# Tuning a minibinder against a NIPSNAP protein

An arginine projects from a loop of our target, a NIPSNAP protein from Pseudomonadota, offering both a charged tip and a long stem to lean on. Our starting binder, 71 residues long, lays two helices across this site.

Target sequence: MSNSLWIHYARPRPHWYRLSETERREKQARWDQLAKQAIQAGAARIGVYHIRGQHDFQTVELWHFPDAEAAFAHWANLTAAAYNEWFAFSNNIGLPLENSAYEHAGS

Starting binder: DEETLRDLKRDLKQLQKNLDQQLKLARKYISGENKKSFIRLLEKYGKNDIRDLKALIKKFEKKEKKKKKKQ

The two are predicted to dock like this:
């Protein structure tokens, strides 16, 4: 598999707001460390944004990974570090169009 | 926390629905030598996510049952 897009939508779960600032910072530092590890392994974080839309997510991150397996592994690493306990998220993995059977109707 | 538990349960329903749809779309629209490996990754990690989220929900349900007994 070749260069994969990873789109990560997130928002905190209700109980996140009841943590102390110190507790939130400690948890965030762990997930930031995982992000650093992914980048050191070849991923590129394109950007992090506040987002508004027809969903309740508050942030979106855009990343490129060397391949889909690397994107899935990062996703699994976040989950193993209790990310899903504190954040609701939606991860979307994109492949280059040359890996797709999608064809436009018309010419 | 009852609000967080409801949030987790909503996520589980969406995750299960999304995995089924993602597999259908991948089988239909991905072509070439990477199709089989991508579908395998999607199944593996999707099933793991569902398992982990179910465990998290059970953890929170146990906490909520203990709170009700003390009330």
């Amino acid at each position: 598999m070749s260069n994969s897009l990873w789109i990560h939508y997130a928002r905190p779960r209700p109980h996140w707001y009841r943590l102390s600032e110190t507790e939130r910072r400690e948890k965030q530092a762990r997930w930031d460390q995982l992000a650093k590890q992914a980048i050191q392994a070849g991923a590129a974080r394109i950007g992090v944004y506040h987002i508004r839309g027809q969903h309740d997510f508050q942030t979106v991150e855009l990343w490129h990974f060397p391949d889909a397996e690397a994107a899935f592994a990062h996703w699994a690493n976040l989950t193993a570090a209790a990310y899903n306990e504190w954040f609701a998220f939606s991860n979307n993995i994109g492949l280059p169009l040359e890996n797709s059977a999608y064809e436009h109707a018309g010419s | 926390d009852e609000e967080t538990l409801r949030d987790l349960k909503r996520d589980l329903k969406q995750l299960q629905k999304n995995l089924d749809q993602q597999l259908k779309l991948a089988r239909k629209y991905i072509s070439g030598e990477n199709k089989k490996s991508f579908i395998r990754l999607l199944e593996k990690y999707g099933k793991n996510d569902i398992r982990d989220l179910k465990a998290l929900i059970k953890k929170f349900e146990k906490k909520e049952k203990k709170k009700k007994k003390k009330q």

All structures and effects on binding here are computed, not measured in a laboratory. Each variant is built on the running best, which begins as the starting binder.

## 1. D7R/Y29D

Binder D7 forms salt bridges with target R11 and R13 and touches P14, while binder Y29 shares a backbone hydrogen bond with target A101. Is D7R/Y29D worth synthesizing for tighter binding?

Probably not; predicted binding is about the same, so the starting binder stays. The arginine still touches target P14 but faces the like charge of R11, and position 29 loses its contact. New second-helix contacts with target W75 and N84 may compensate.

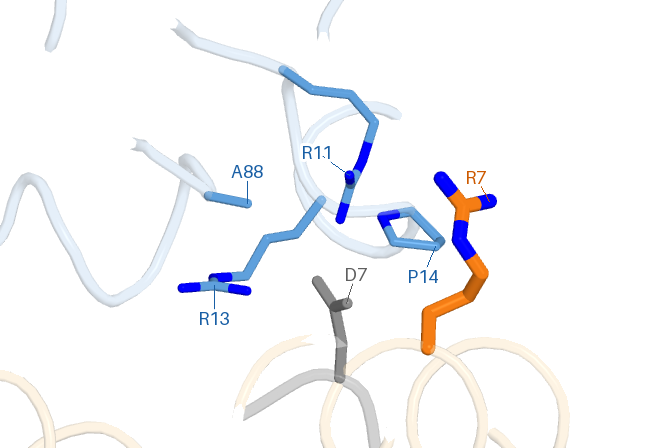
D7R beside target R11, R13, P14 and A88, with the old side chain gray, the new one orange and target residues blue. Here and below, any dashes link polar atoms that lie close in one sampled model; some don't hold up in repeat predictions, and the text doesn't count them.

## 2. Q14M

Binder Q14, in the first helix, has no lasting contact with the target. Does Q14M disrupt association?

No, predicted association improves, and this becomes the running best. The methionine finds no steady partner either, so contacts do not explain the gain.

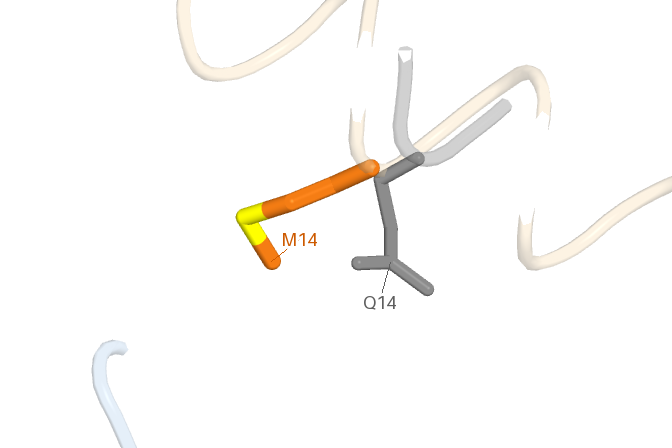
Q14M, with no target residue near enough to draw.

## 3. L41I

In the second helix, binder L41 rests against target E69 and F72. Is L41I predicted to improve on the running best?

Yes, and we carry it forward. Isoleucine keeps only the F72 contact. Binder L15 and D49 now reach target F89, while binder Q22 and F38 give up contacts. Branching nearer the backbone may settle the helices toward that aromatic ring.

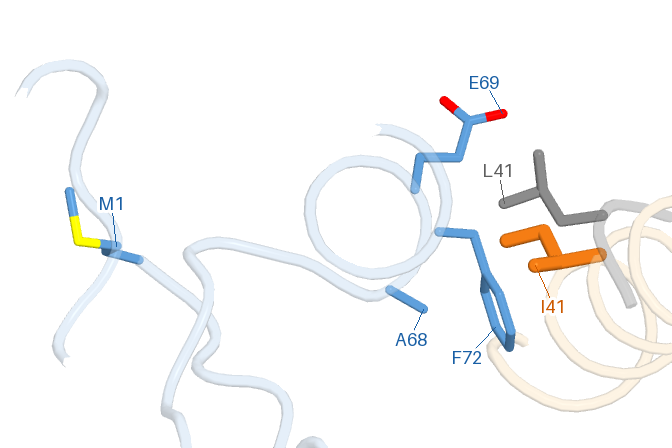
L41I with target M1, A68, E69 and F72.

## 4. K59Q

Binder K59, late in the second helix, makes a salt bridge with target E85. Does K59Q make the binder less sticky?

Yes, far less sticky in the prediction. Glutamine holds no steady contact, and binder L15 leaves target F89. A neutral amide probably cannot replace the charge pair.

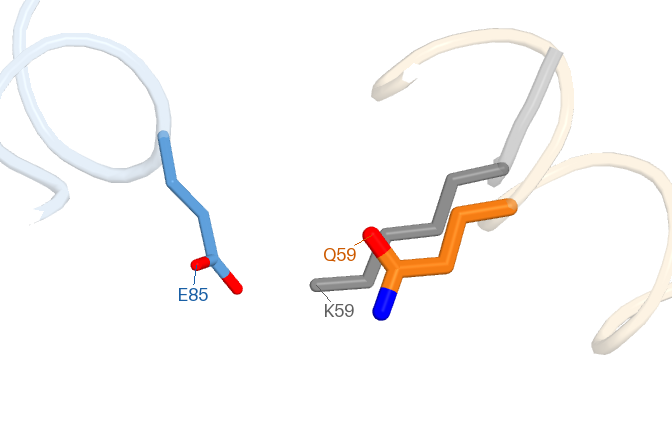
K59Q with target E85.

## 5. L8Y

Binder L8, in the first helix, lies against target R13. If the running best acquires L8Y, which way does binding move?

Downward, the prediction says. Tyrosine keeps target R13, touches E85 and hydrogen-bonds to its backbone. However, binder T4 loses target R13, and binder L15 and D49 lose target F89. Accommodating the tyrosine seems to cost more than it earns.

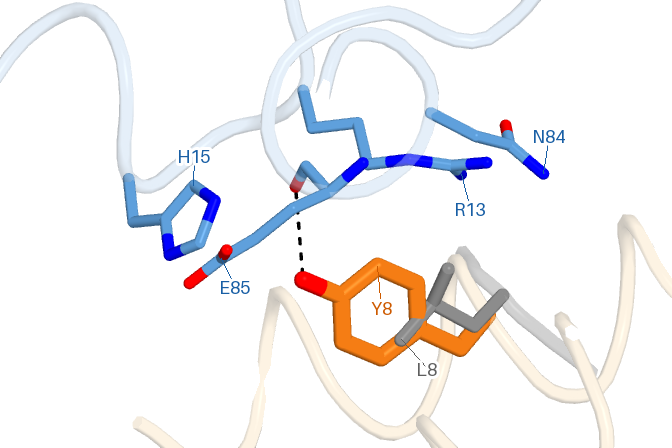
L8Y with target R13, H15, N84 and E85.

## 6. K59E

Return to binder K59 and its salt bridge with target E85. Is the charge reversal K59E worth making?

No, it is predicted to bind far worse, with no reliable placement on the target. Repulsion between the two glutamates is plausible, and together with K59Q this suggests a need for positive charge.

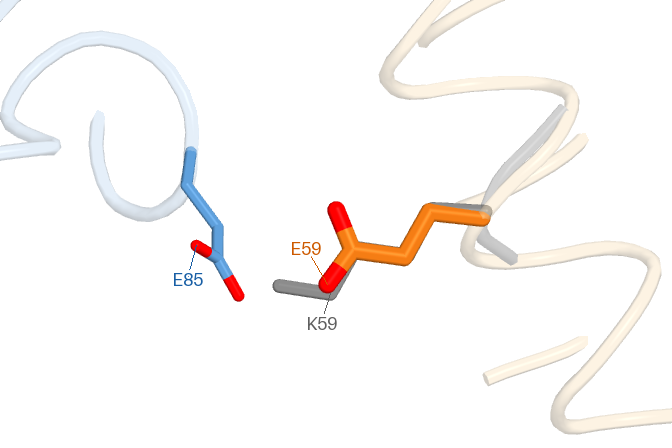
K59E laid onto the earlier design's pose, with target E85.

## 7. F60K

Next door, binder F60 leans on target H15 and E85. Does F60K disrupt association?

Yes, modelled association suffers greatly. The new lysine pairs with target E85, but binder K59 loses that bridge, and the contact with target H15 disappears. We apparently trade one salt bridge for another and sacrifice the ring's packing.

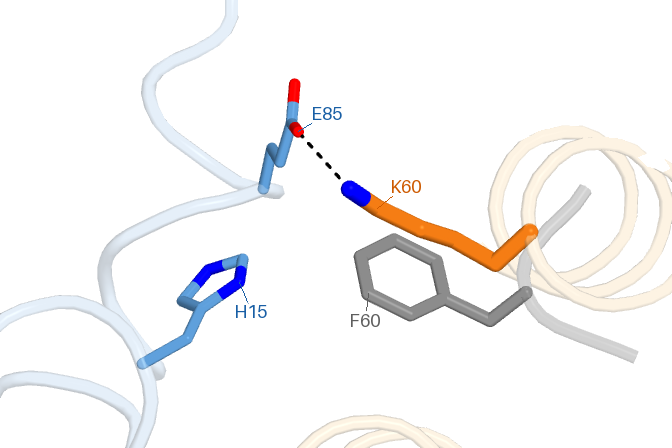
F60K with target H15 and E85.

## 8. D11S

Binder D11, in the first helix, forms a salt bridge with target R13 and touches A88. Is D11S a predicted improvement?

No, it is a large step backward. Serine hydrogen-bonds to target R13 but no longer touches A88, and, among other shifts, binder L15 leaves target F89. Serine may be too short to fill this spot.

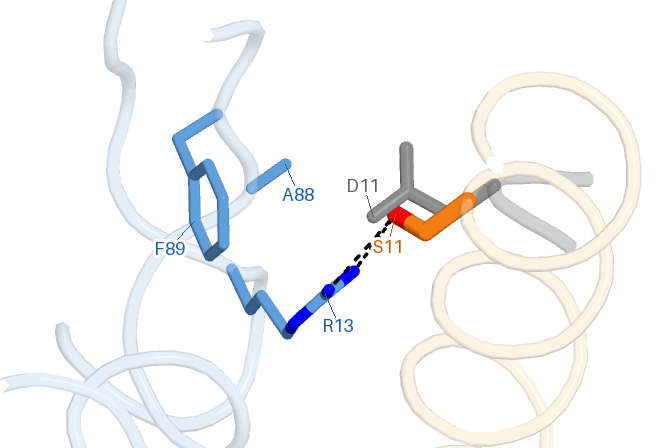
D11S with target R13, A88 and F89.

## 9. D7E

Binder D7 bridges target R11 and R13 while touching P14. Does D7E, the same charge on a longer arm, reduce stickiness?

Yes, predicted stickiness falls sharply. Both bridges survive, but the P14 contact goes, as does a salt bridge from binder E3 to target R18. The extra carbon may nudge the start of the helix out of position.

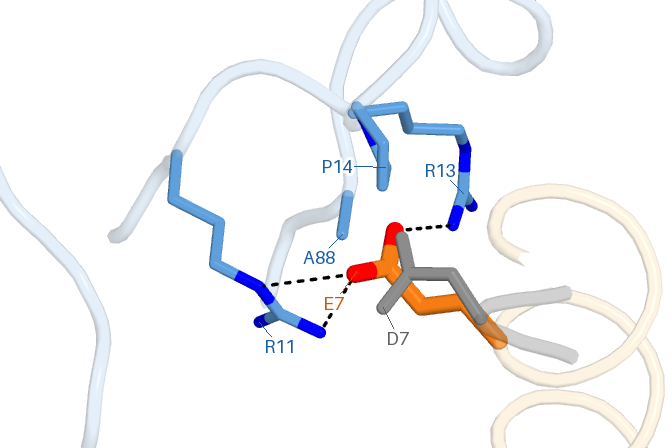
D7E with target R11, R13, P14 and A88.

## 10. E3L/D11N

In the first helix, binder E3 touches target P14 and pairs with R18, while binder D11 pairs with target R13 and touches A88. Which way does E3L/D11N move binding?

Upward, by prediction, giving a new running best. Both salt bridges go, but leucine keeps target P14, and asparagine keeps A88 while hydrogen-bonding to R13 and the F89 backbone. Binder M14 now meets target F57, and binder N18 bonds to target S90. Unlike aspartate, asparagine can donate a side-chain hydrogen bond, which may help, though neither mutation can be credited alone.

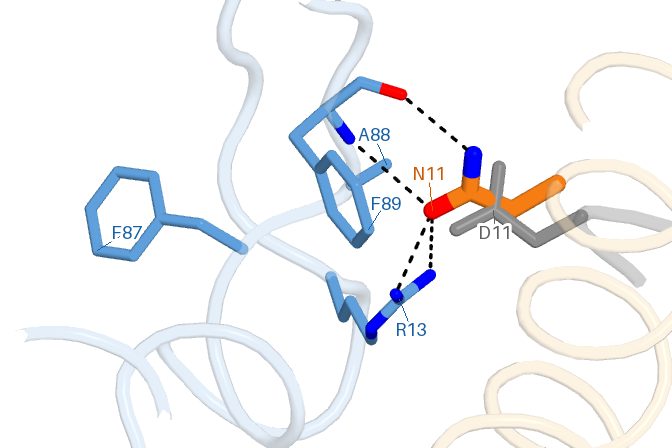
D11N with target R13, F87, A88 and F89.

## 11. L15T

Binder L15, in the first helix, presses against target F89. Is L15T worth synthesizing?

No, expected binding is far worse. Threonine loses the contact, and binder N11 and L53 also let go of target F89, despite gains elsewhere. The smaller, more polar side chain probably loosens the cluster around that ring.

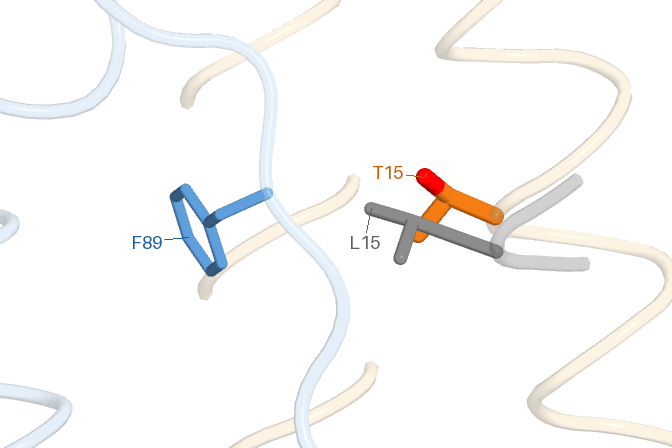
L15T with target F89.

## 12. L8Y

The running best now includes E3L/D11N, and binder L8 still lies against target R13. Does L8Y disrupt association here?

Yes, predicted association is severely disrupted. No dependable bound arrangement emerges, so we can only suspect that tyrosine fits poorly.

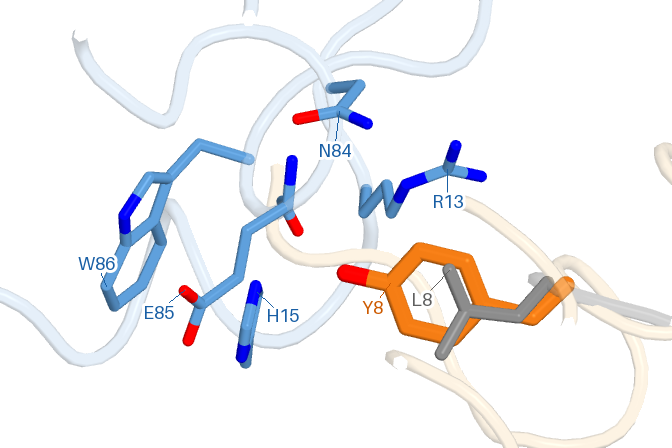
L8Y laid onto the earlier design's pose, with target R13, H15, N84, E85 and W86.

## 13. L53F

Binder L53 reaches target F89 from the second helix. Does L53F improve on the running best?

No, the prediction is a large setback, with no trustworthy placement of the binder. Aromatic rings can pack well together, but there may be no room for another here.

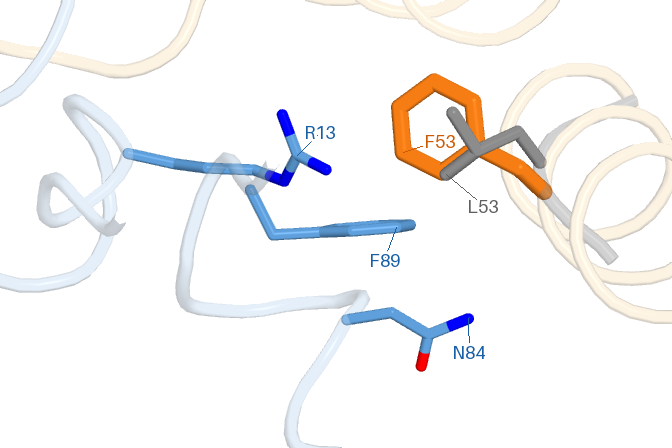
L53F laid onto the earlier design's pose, with target R13, N84 and F89.

## 14. N34M

Binder N34, early in the second helix, just grazes target M1. Does N34M make the binder less sticky?

No, it is predicted to be about equally sticky, and the running best stays. Methionine reaches target L95, a contact perhaps too peripheral to matter.

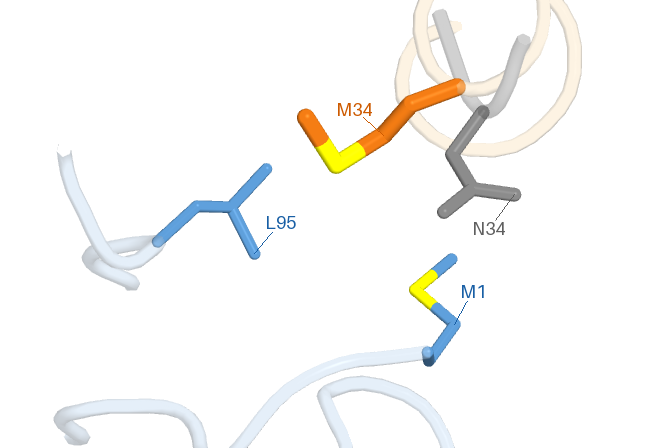
N34M with target M1 and L95.

## 15. L56Y

Binder L56, in the second helix, nestles against target N84 and E85. Where does binding go with L56Y?

Steeply downward in the prediction, and the binder's position becomes uncertain. The larger, rigid side chain may crowd this surface.

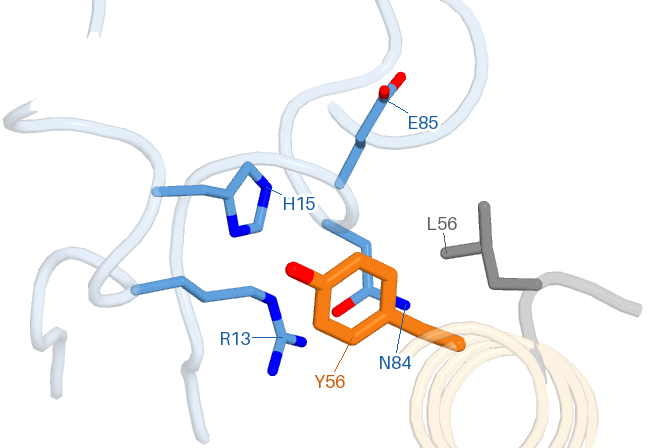
L56Y with target R13, H15, N84 and E85.

## 16. L8F

Consider binder L8 against target R13 again. Is L8F worth making for a tighter grip?

Probably not; computed binding is roughly unchanged, so leucine stays. Phenylalanine keeps target R13 and adds E85, while binder T4 loses target R13 and binder L53 loses target F89. Since a ring is tolerated, tyrosine's trouble likely comes from its hydroxyl.

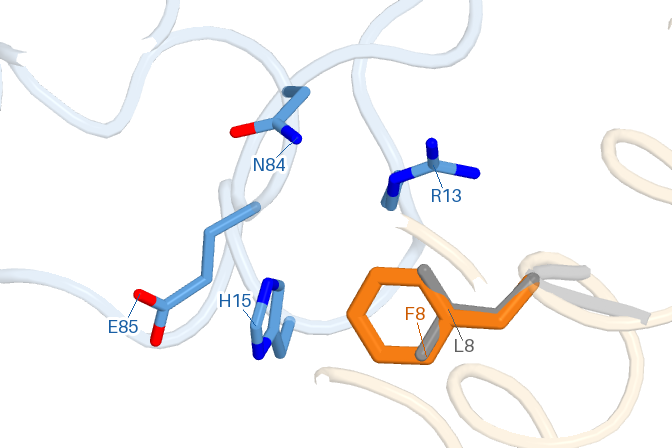
L8F with target R13, H15, N84 and E85.

## 17. L8Y/S37L

Binder L8 touches target R13, whereas binder S37, in the second helix, has no regular partner. Does L8Y/S37L disrupt association?

Yes, modelled association is far poorer, with no convincing complex. Tyrosine is the likely cause, since it does similar damage alone; the effect of S37L itself is unknown.

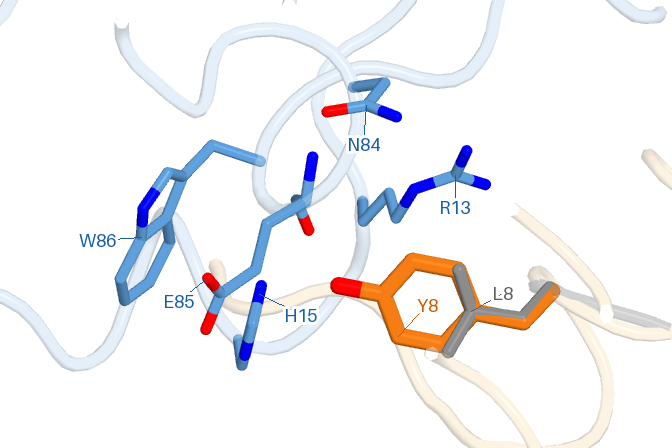
L8Y laid onto the earlier design's pose, with target R13, H15, N84, E85 and W86.

## 18. D7N

Binder D7 pairs with target R11 and R13 and rests against R13 and P14. Is D7N, similar in shape but neutral, a predicted improvement?

No, it is a large step backward, leaving no reliable bound structure. Lost charge is a tempting explanation, yet D7R/Y29D loses the same bridges in the starting binder at no evident cost. Any need for the acid may depend on the surrounding sequence.

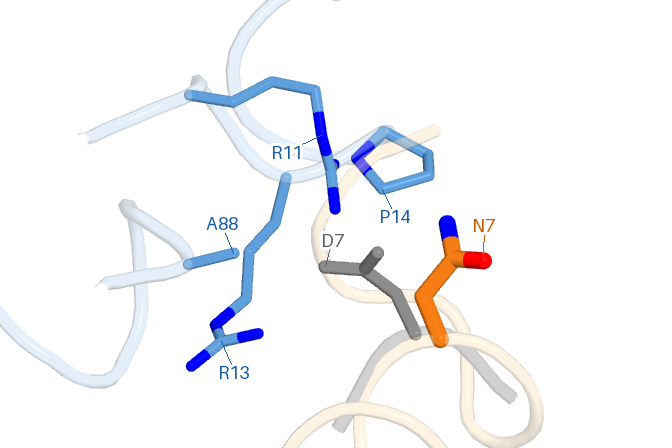
D7N laid onto the earlier design's pose, with target R11, R13, P14 and A88.

## What does this target want?

The overall best design carries E3L/D11N/Q14M/L41I. It is predicted to bind far better than the start, with a confidently modelled interface.

Final binder: DELTLRDLKRNLKMLQKNLDQQLKLARKYISGENKKSFIRILEKYGKNDIRDLKALIKKFEKKEKKKKKKQ

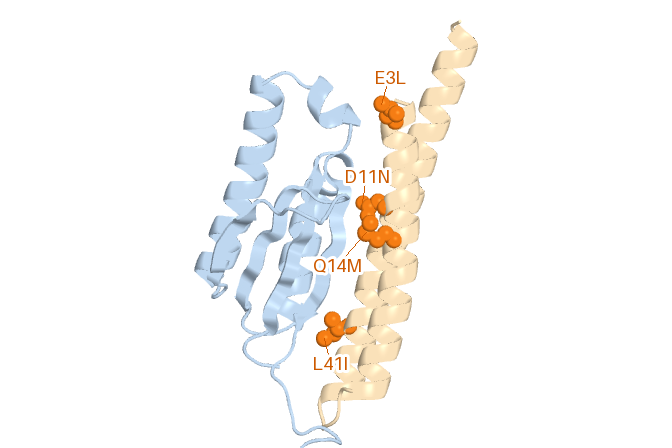
The whole final complex, with the target pale blue, the binder pale orange and side chains that differ from the start as orange spheres.

Around target R11, R13 and P14, the predictions favor aspartate at binder position 7, leucine or phenylalanine at 8, and leucine at 3 together with asparagine at 11. For the target's aromatic residues, they favor nonpolar binder side chains: leucines at 15 and 53 against F89, methionine at 14 near F57, and isoleucine at 41 against F72. Around target E85, they favor leucine at binder position 56, lysine at 59 and phenylalanine at 60.

In the binder, they disfavor tyrosine at 8, glutamate or asparagine at 7, serine at 11, threonine at 15, bulky rings at 53 or 56, and losing the positive charge at 59 or the ring at 60. Judge any new hydrogen bond or salt bridge by the contacts it displaces.